Editing a minibinder against CHU large protein

The target is CHU large protein from Geofilum rubicundum, possibly a single domain of it: MGCEDTYTLNEVLKVEQGGEVVFPNAFTPNPEGPSGGRYEYGSPRNTVFYPSTQKGVVEYQLQIFTRWGEIIFESDDVEIGWDGYHNNTLAPQGVYIWRVRYKTADGQVRIKAGDVTLIR

The starting binder has 93 residues: SREELVKSFNELFEEVFGDGVTEEKVEELVEKLAEKFNLSEEKAKKLKEAFRESFKELEKFFKENGYDDDRSHIFIVLNRYAFRKHFIKIVEQ

All structures and binding outcomes here come from computer prediction, and none has been measured in the lab.

What does Y67K/L78I do to the starting design? Y67, in a binder loop, lies against target A113 and hydrogen-bonds to its backbone. L78, on the binder's fourth helix, rests on target F65 and R99.

Prediction: Affinity is lower, and the mutant cannot be placed reliably on the target. Lysine gives up the aromatic ring, and isoleucine branches closer to the backbone than leucine, so either edit could spoil the fit. The starting design remains the running best.

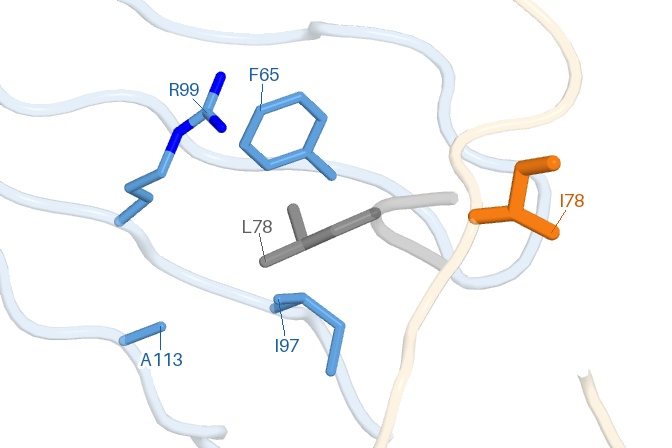
L78I overlaid on the starting pose near target F65, I97, R99 and A113, with the old side chain gray, the new one orange and target residues blue. In every panel, a dashed line is a polar contact in that particular model; the description keeps to bonds found in a majority of the models.

How does Y67L/Y81F fare? It changes the same loop tyrosine along with binder Y81, which sits on the fourth helix against target F65, G69 and I71.

Prediction: The effect is strongly negative, with no dependable binding position. Both sites stay hydrophobic but lose a hydroxyl, and position 67 loses its ring too. The loop's hold on target A113 may matter, though the pair cannot separate the two edits.

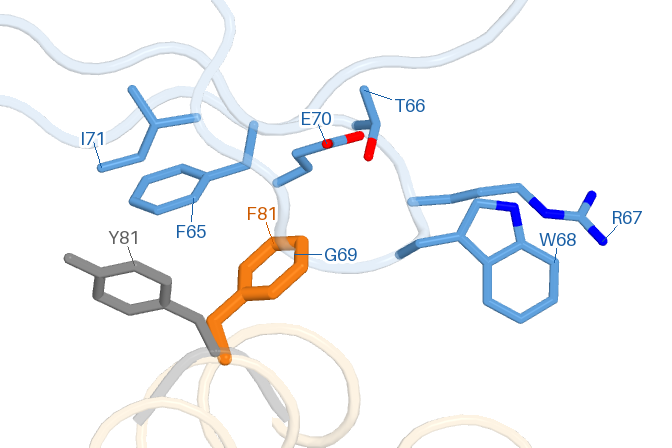
Y81F overlaid on the starting pose beside target residues F65 through I71.

What about the chemically conservative pair L78I/R80K? Binder L78 touches target F65 and R99, while R80, on the same helix, leans on target W68 and hydrogen-bonds to the backbone of target R67.

Prediction: This mutant has lower predicted affinity and an uncertain placement. L78I has now appeared in two losses, hinting that the site cares about shape as well as hydrophobicity, but it has not been tried alone.

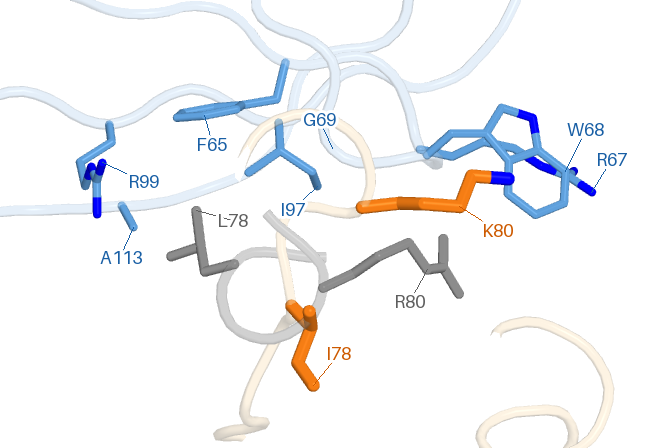
L78I and R80K overlaid on the starting pose, with target F65, R67, W68 and R99 among the residues drawn.

What happens when two arginines become aromatic, in R80F/R84Y? Both reach from the binder's fourth helix to the backbone of a target loop, R80 bonding to R67 and R84 to W68 and G69.

Prediction: Affinity is much lower, and no trustworthy complex emerges. Two bulky, rigid rings may fit this loop poorly compared with flexible arginines.

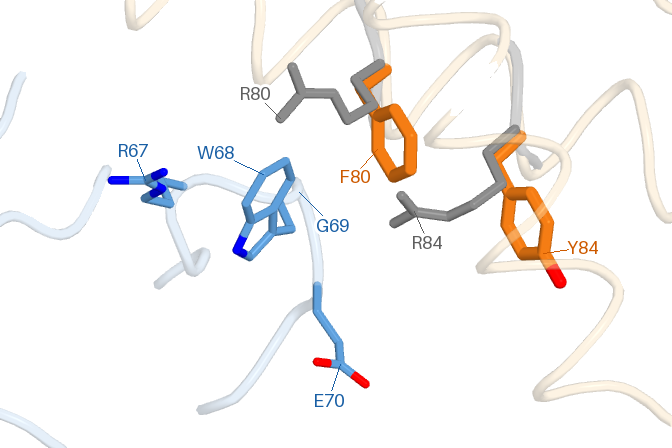
R80F and R84Y overlaid on the starting pose next to target R67, W68, G69 and E70.

And R80L/Y81F? Binder R80 contacts target R67 and W68, and its neighbor Y81 covers target F65, G69 and I71.

Prediction: The effect is neutral, so the starting design stays. L80 loses the hydrogen bond but still touches target W68, and F81 keeps the tyrosine's partners. Neither that bond nor the hydroxyl at 81 seems essential here, which points toward Y67L as the trouble in Y67L/Y81F.

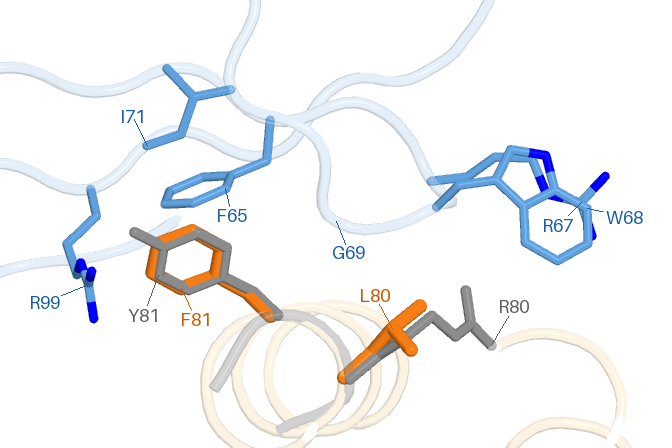
R80L and Y81F with target F65, R67, W68, G69, I71 and R99.

Where does Y67S/H73W lead? Binder Y67 holds target A113, and H73, on the fourth helix, sits against target D115 and hydrogen-bonds to it.

Prediction: The predicted effect is negative, and the binder's position becomes doubtful. Serine is probably too short to stand in for tyrosine, and tryptophan may be too large to pair with the aspartate as histidine does. Either could account for the loss.

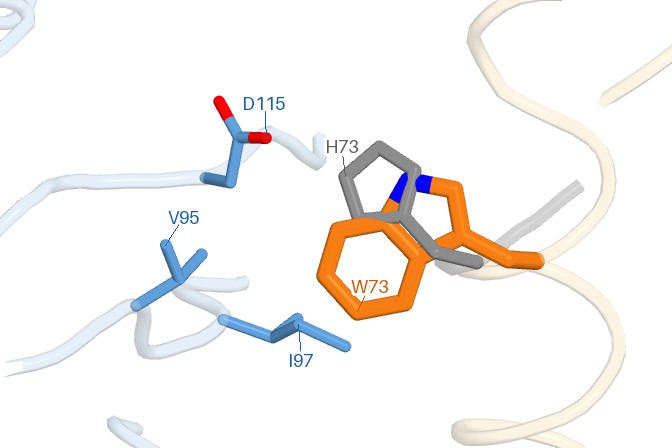
H73W near target V95, I97 and D115.

What comes of E14R/A82E? Neither E14, on the binder's first helix, nor A82, on its fourth, has a steady contact with the target.

Prediction: Affinity is much higher, and this mutant becomes the running best. R14 settles against target W68, and E82 forms a salt bridge with target R99. Arginine's flat tip suits a tryptophan ring, while the acid supplies an opposite charge beside the hydrophobic contact made by binder L78. Both additions plausibly help.

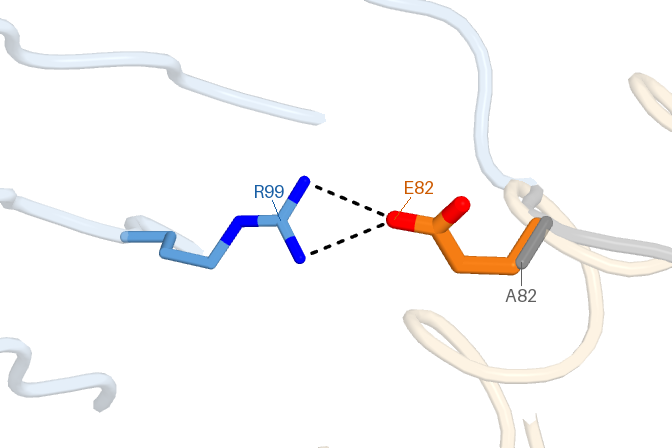
A82E beside target R99.

On this new background, what does E23D/F61A do? E23, on the binder's second helix, has no lasting target contact. F61, on the third, lies across target I111, K112 and A113.

Prediction: The effect is positive, and both edits join the running best. D23 stays out of contact and A61 touches only target I111, but their surroundings change. Binder E57 gains a salt bridge with target R101 and contact with I111, and binder F62 reaches target A113. Meanwhile, binder R80 and R84 lose contacts with target W68, and Y81 with target G69. Removing the ring may let the third helix sit closer, although a contribution from E23D cannot be excluded.

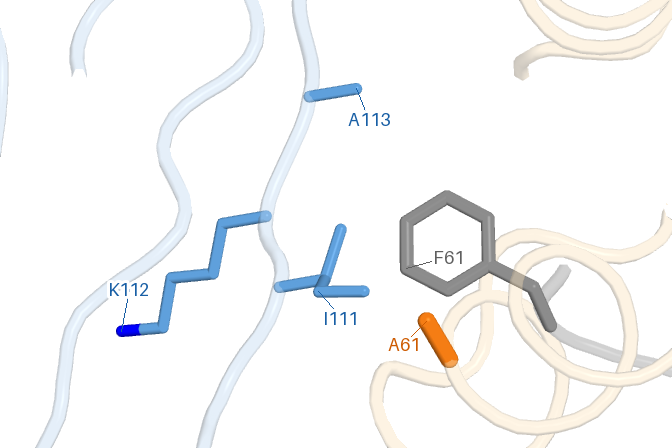
F61A with target I111, K112 and A113.

How does the binder's loop respond to Y67S/R71W? In the running best, both Y67 and R71 hydrogen-bond to the backbone of target A113.

Prediction: Predicted affinity ends up far lower. S67 has no steady contact, and W71 rests on A113 without a hydrogen bond. An exposed strand backbone offers polar groups, and leaving them without either partner is a likely cost.

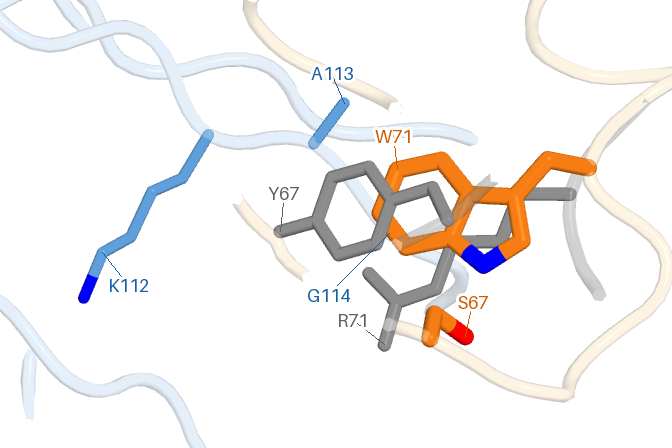
Y67S and R71W near target K112, A113 and G114.

What about R71K/R84S? Binder R71 bonds to the backbone of target A113, and binder R84 to that of target G69.

Prediction: Affinity is essentially unchanged, and the running best is kept. K71 only brushes target A113 and G114, while S84 has no stable contact. Both arginine bonds appear dispensable, at least while binder Y67 is present.

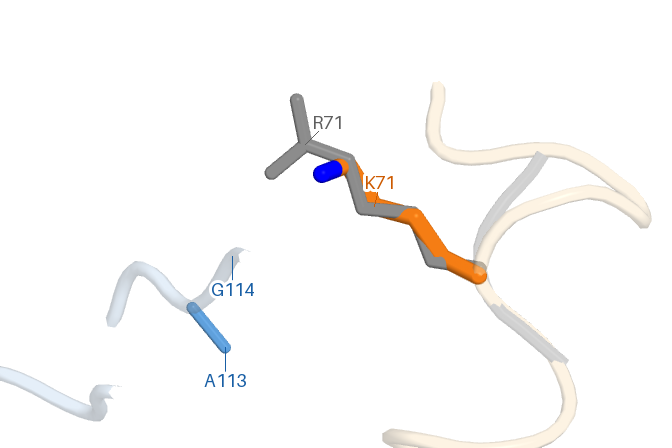
R71K next to target A113 and G114.

What follows from shortening two fourth-helix side chains with V77A/E82D? Binder V77 presses on target R67 and I97, and E82 makes the salt bridge with target R99.

Prediction: Affinity is higher, making this the running best. A77 only grazes target R67, W68, G69 and I97, and D82 keeps the salt bridge, while binder R84 loses its bond to target G69. Shorter side chains might let the helix nestle closer, but the contacts do not explain the gain or show which edit provides it.

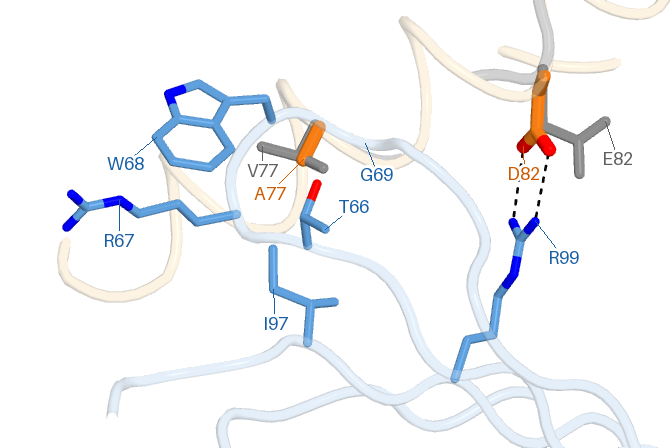
V77A and E82D with target T66 through G69, I97 and R99.

How does K56R/A61W turn out? Both sites are on the binder's third helix, where K56 has no steady target contact and A61 touches target I111.

Prediction: The effect is large and negative. R56 stays out of contact. W61 spreads over target I111, K112 and A113 and bonds to the I111 backbone, and binder R84 regains its bond to target G69, but binder E57 loses its contact with target I111. Despite the added contacts, the large ring may keep the helix from seating well.

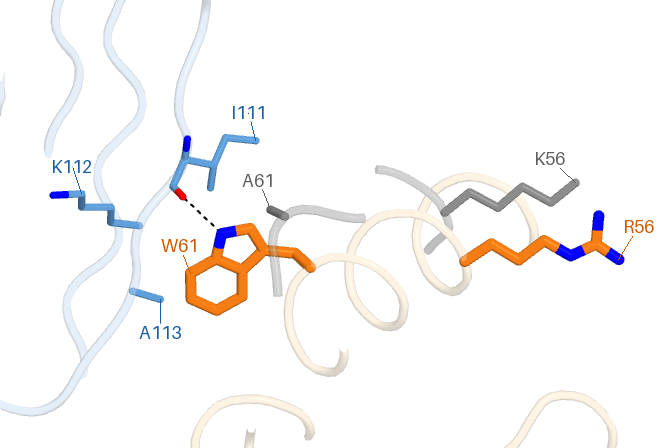
A61W and K56R, shown with target I111, K112 and A113.

What does I76V/I88V do? Each edit trims one carbon from an isoleucine on the binder's fourth helix that has no regular contact with the target.

Prediction: There is no appreciable effect, and the edits are not kept. Neither valine engages the target, as one would expect of small changes outside the contact surface.

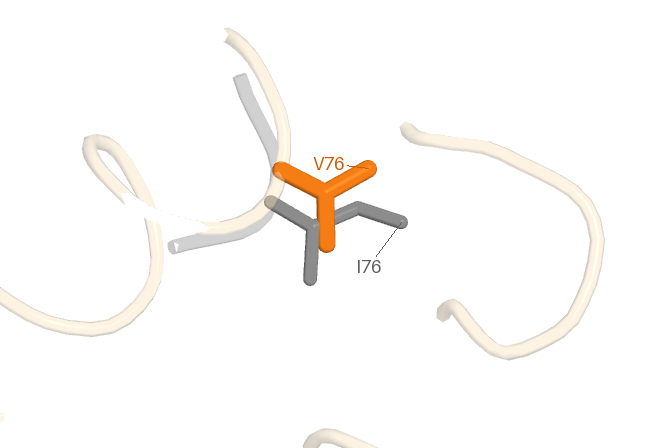
I76V, with no target residue near enough to be drawn.

And I74V/Y81M, on the same helix? Binder I74 sits on target I97 and G114, and Y81 now rests on target F65 and I71.

Prediction: Much lower affinity is predicted, with no reliable placement. Valine may leave a gap over the glycine, which has no side chain to fill it, and methionine lacks the flat face that tyrosine or phenylalanine offers target F65. The loss could come from either or both.

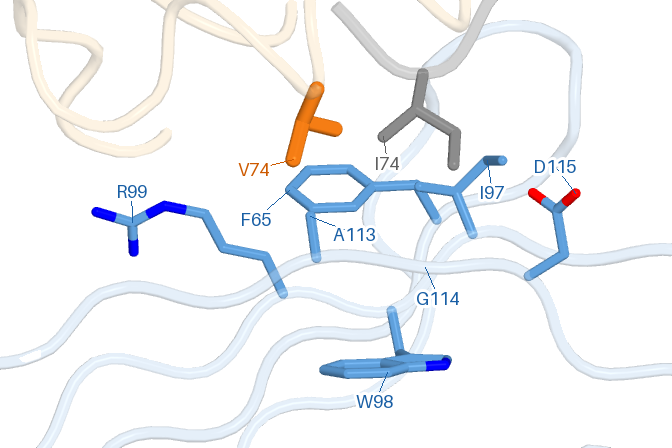
I74V among target F65, I97, W98, R99, A113, G114 and D115.

What happens when Y67F/Y81F removes just two hydroxyls? Binder Y67 hydrogen-bonds to the backbone of target A113, and Y81 lies against target F65 and I71.

Prediction: The effect is negative. F67 loses the bond and hardly reaches A113, while F81 keeps both partners and binder I74 picks up contact with target D115. Because Y81F was part of a neutral pair earlier, the hydroxyl at 67 is the likelier cause, though that comparison used a different background.

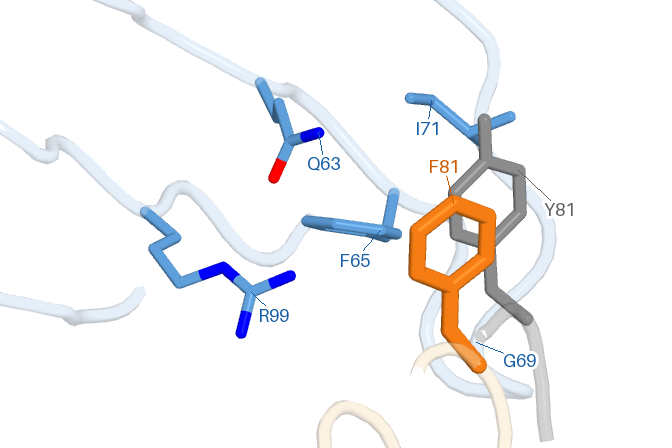
Y81F with target Q63, F65, G69, I71 and R99.

How about I74L/D82P? Binder I74 covers target I97 and G114, and D82 pairs with the charge of target R99.

Prediction: Affinity is far lower, and the complex is too uncertain to read. Proline cannot form the salt bridge and tends to break helices, while leucine changes the shape presented to the target strands. With so disruptive a partner edit, this says little about leucine alone.

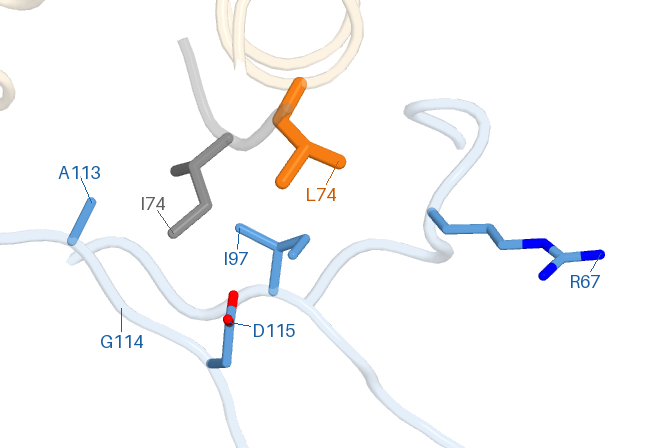
I74L near target R67, I97, A113, G114 and D115.

What is the effect of L58A/R80P? L58, on the binder's third helix, has only a glancing contact with target R99. Binder R80 now bonds to the backbone of target W68.

Prediction: It is strongly negative, and the binder finds no clear position. Leucine was accepted at 80 earlier, so proline's distortion of the helix is a likelier cause than the missing arginine. L58A might also weaken the binder's own core.

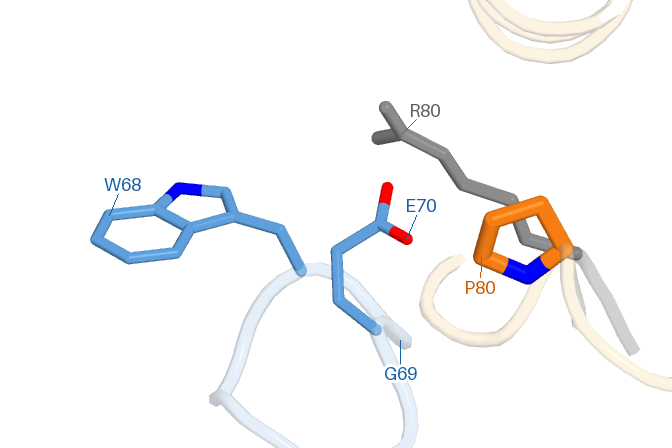
R80P overlaid on the running best's pose beside target W68, G69 and E70.

Where does N10H/L78Y leave things? N10, on the binder's first helix, just skims target E70, while L78 fits among target F65, I97 and R99.

Prediction: The mutant's predicted affinity is much lower, and its placement is unreliable. Tyrosine is probably too large for the space leucine occupies, although the histidine may also contribute.

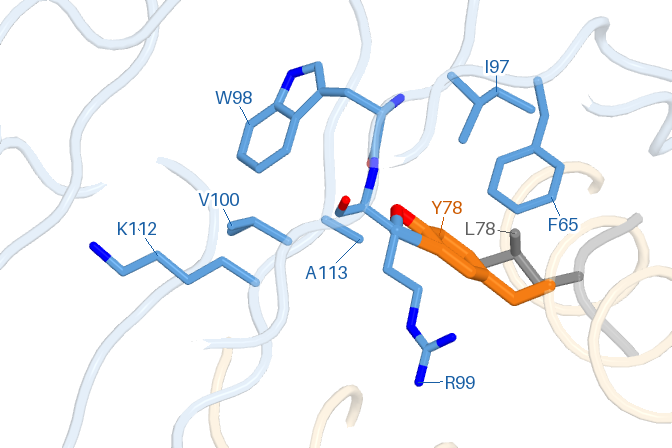
L78Y surrounded by target residues including F65, I97, R99 and A113.

What does A61L/L78M do? Binder A61 touches target I111, and binder L78 contacts target F65, I97 and R99.

Prediction: A large negative effect results. L61 still touches only target I111, and binder F62 loses target A113. M78 keeps target R99 but lets go of F65 and I97. Extra bulk at 61 may push the third helix away, while unbranched methionine seems to fill the hydrophobic site less well than leucine.

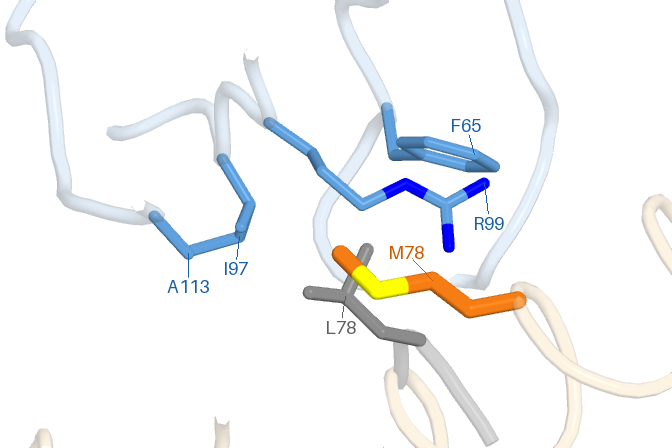
L78M with target F65, I97, R99 and A113.

The best design overall carries E14R/E23D/F61A/V77A/A82D. Its predicted affinity is much higher than the starting design's, and its interface is modelled with confidence.

Its sequence is: SREELVKSFNELFREVFGDGVTDEKVEELVEKLAEKFNLSEEKAKKLKEAFRESFKELEKAFKENGYDDDRSHIFIALNRYDFRKHFIKIVEQ

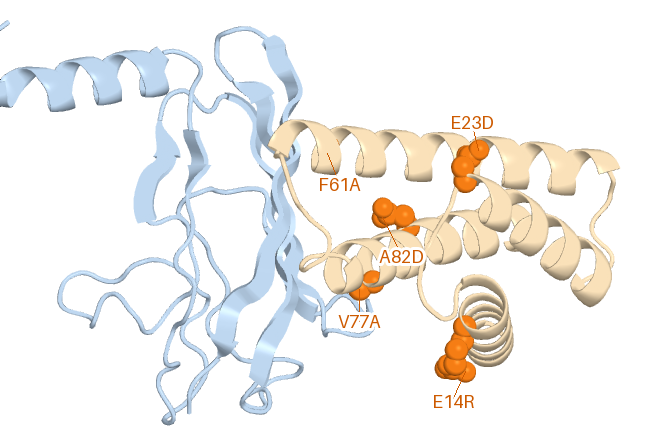
The final complex, with the target pale blue, the binder pale orange and the side chains that differ from the start as orange spheres.

For this target, the predictions favor a closely fitted hydrophobic center on the binder's fourth helix: I74 over target I97 and G114, L78 among target F65, I97 and R99, and an aromatic ring at 81 against target F65 and I71. Every mutant that changed 74 or 78 had lower predicted affinity, even with similar side chains, though each carried a second edit.

Around that center, they favor polar partners. These are an acid at binder position 82 for target R99, binder E57 for target R101, binder H73 for target D115, and a tyrosine at 67 whose hydroxyl can meet the backbone of target A113. Binder N65 also bonds to the backbone of target I111. Alanine is favored at 61, where it leaves binder F62 touching target A113, and it suits 77 when paired with D82.

The binder's arginines look more negotiable. In the final model, R71 bonds to the backbone of target A113, R80 to that of target W68, and R84 forms a salt bridge with target E70, yet each was replaced in a neutral mutant along the way. R14 arrived with the large predicted gain but is not among the final contacts. The predictions argue against bulk at 61, reshaping 74 or 78, losing the tyrosine at 67, aromatic rings at both 80 and 84, and proline in the fourth helix.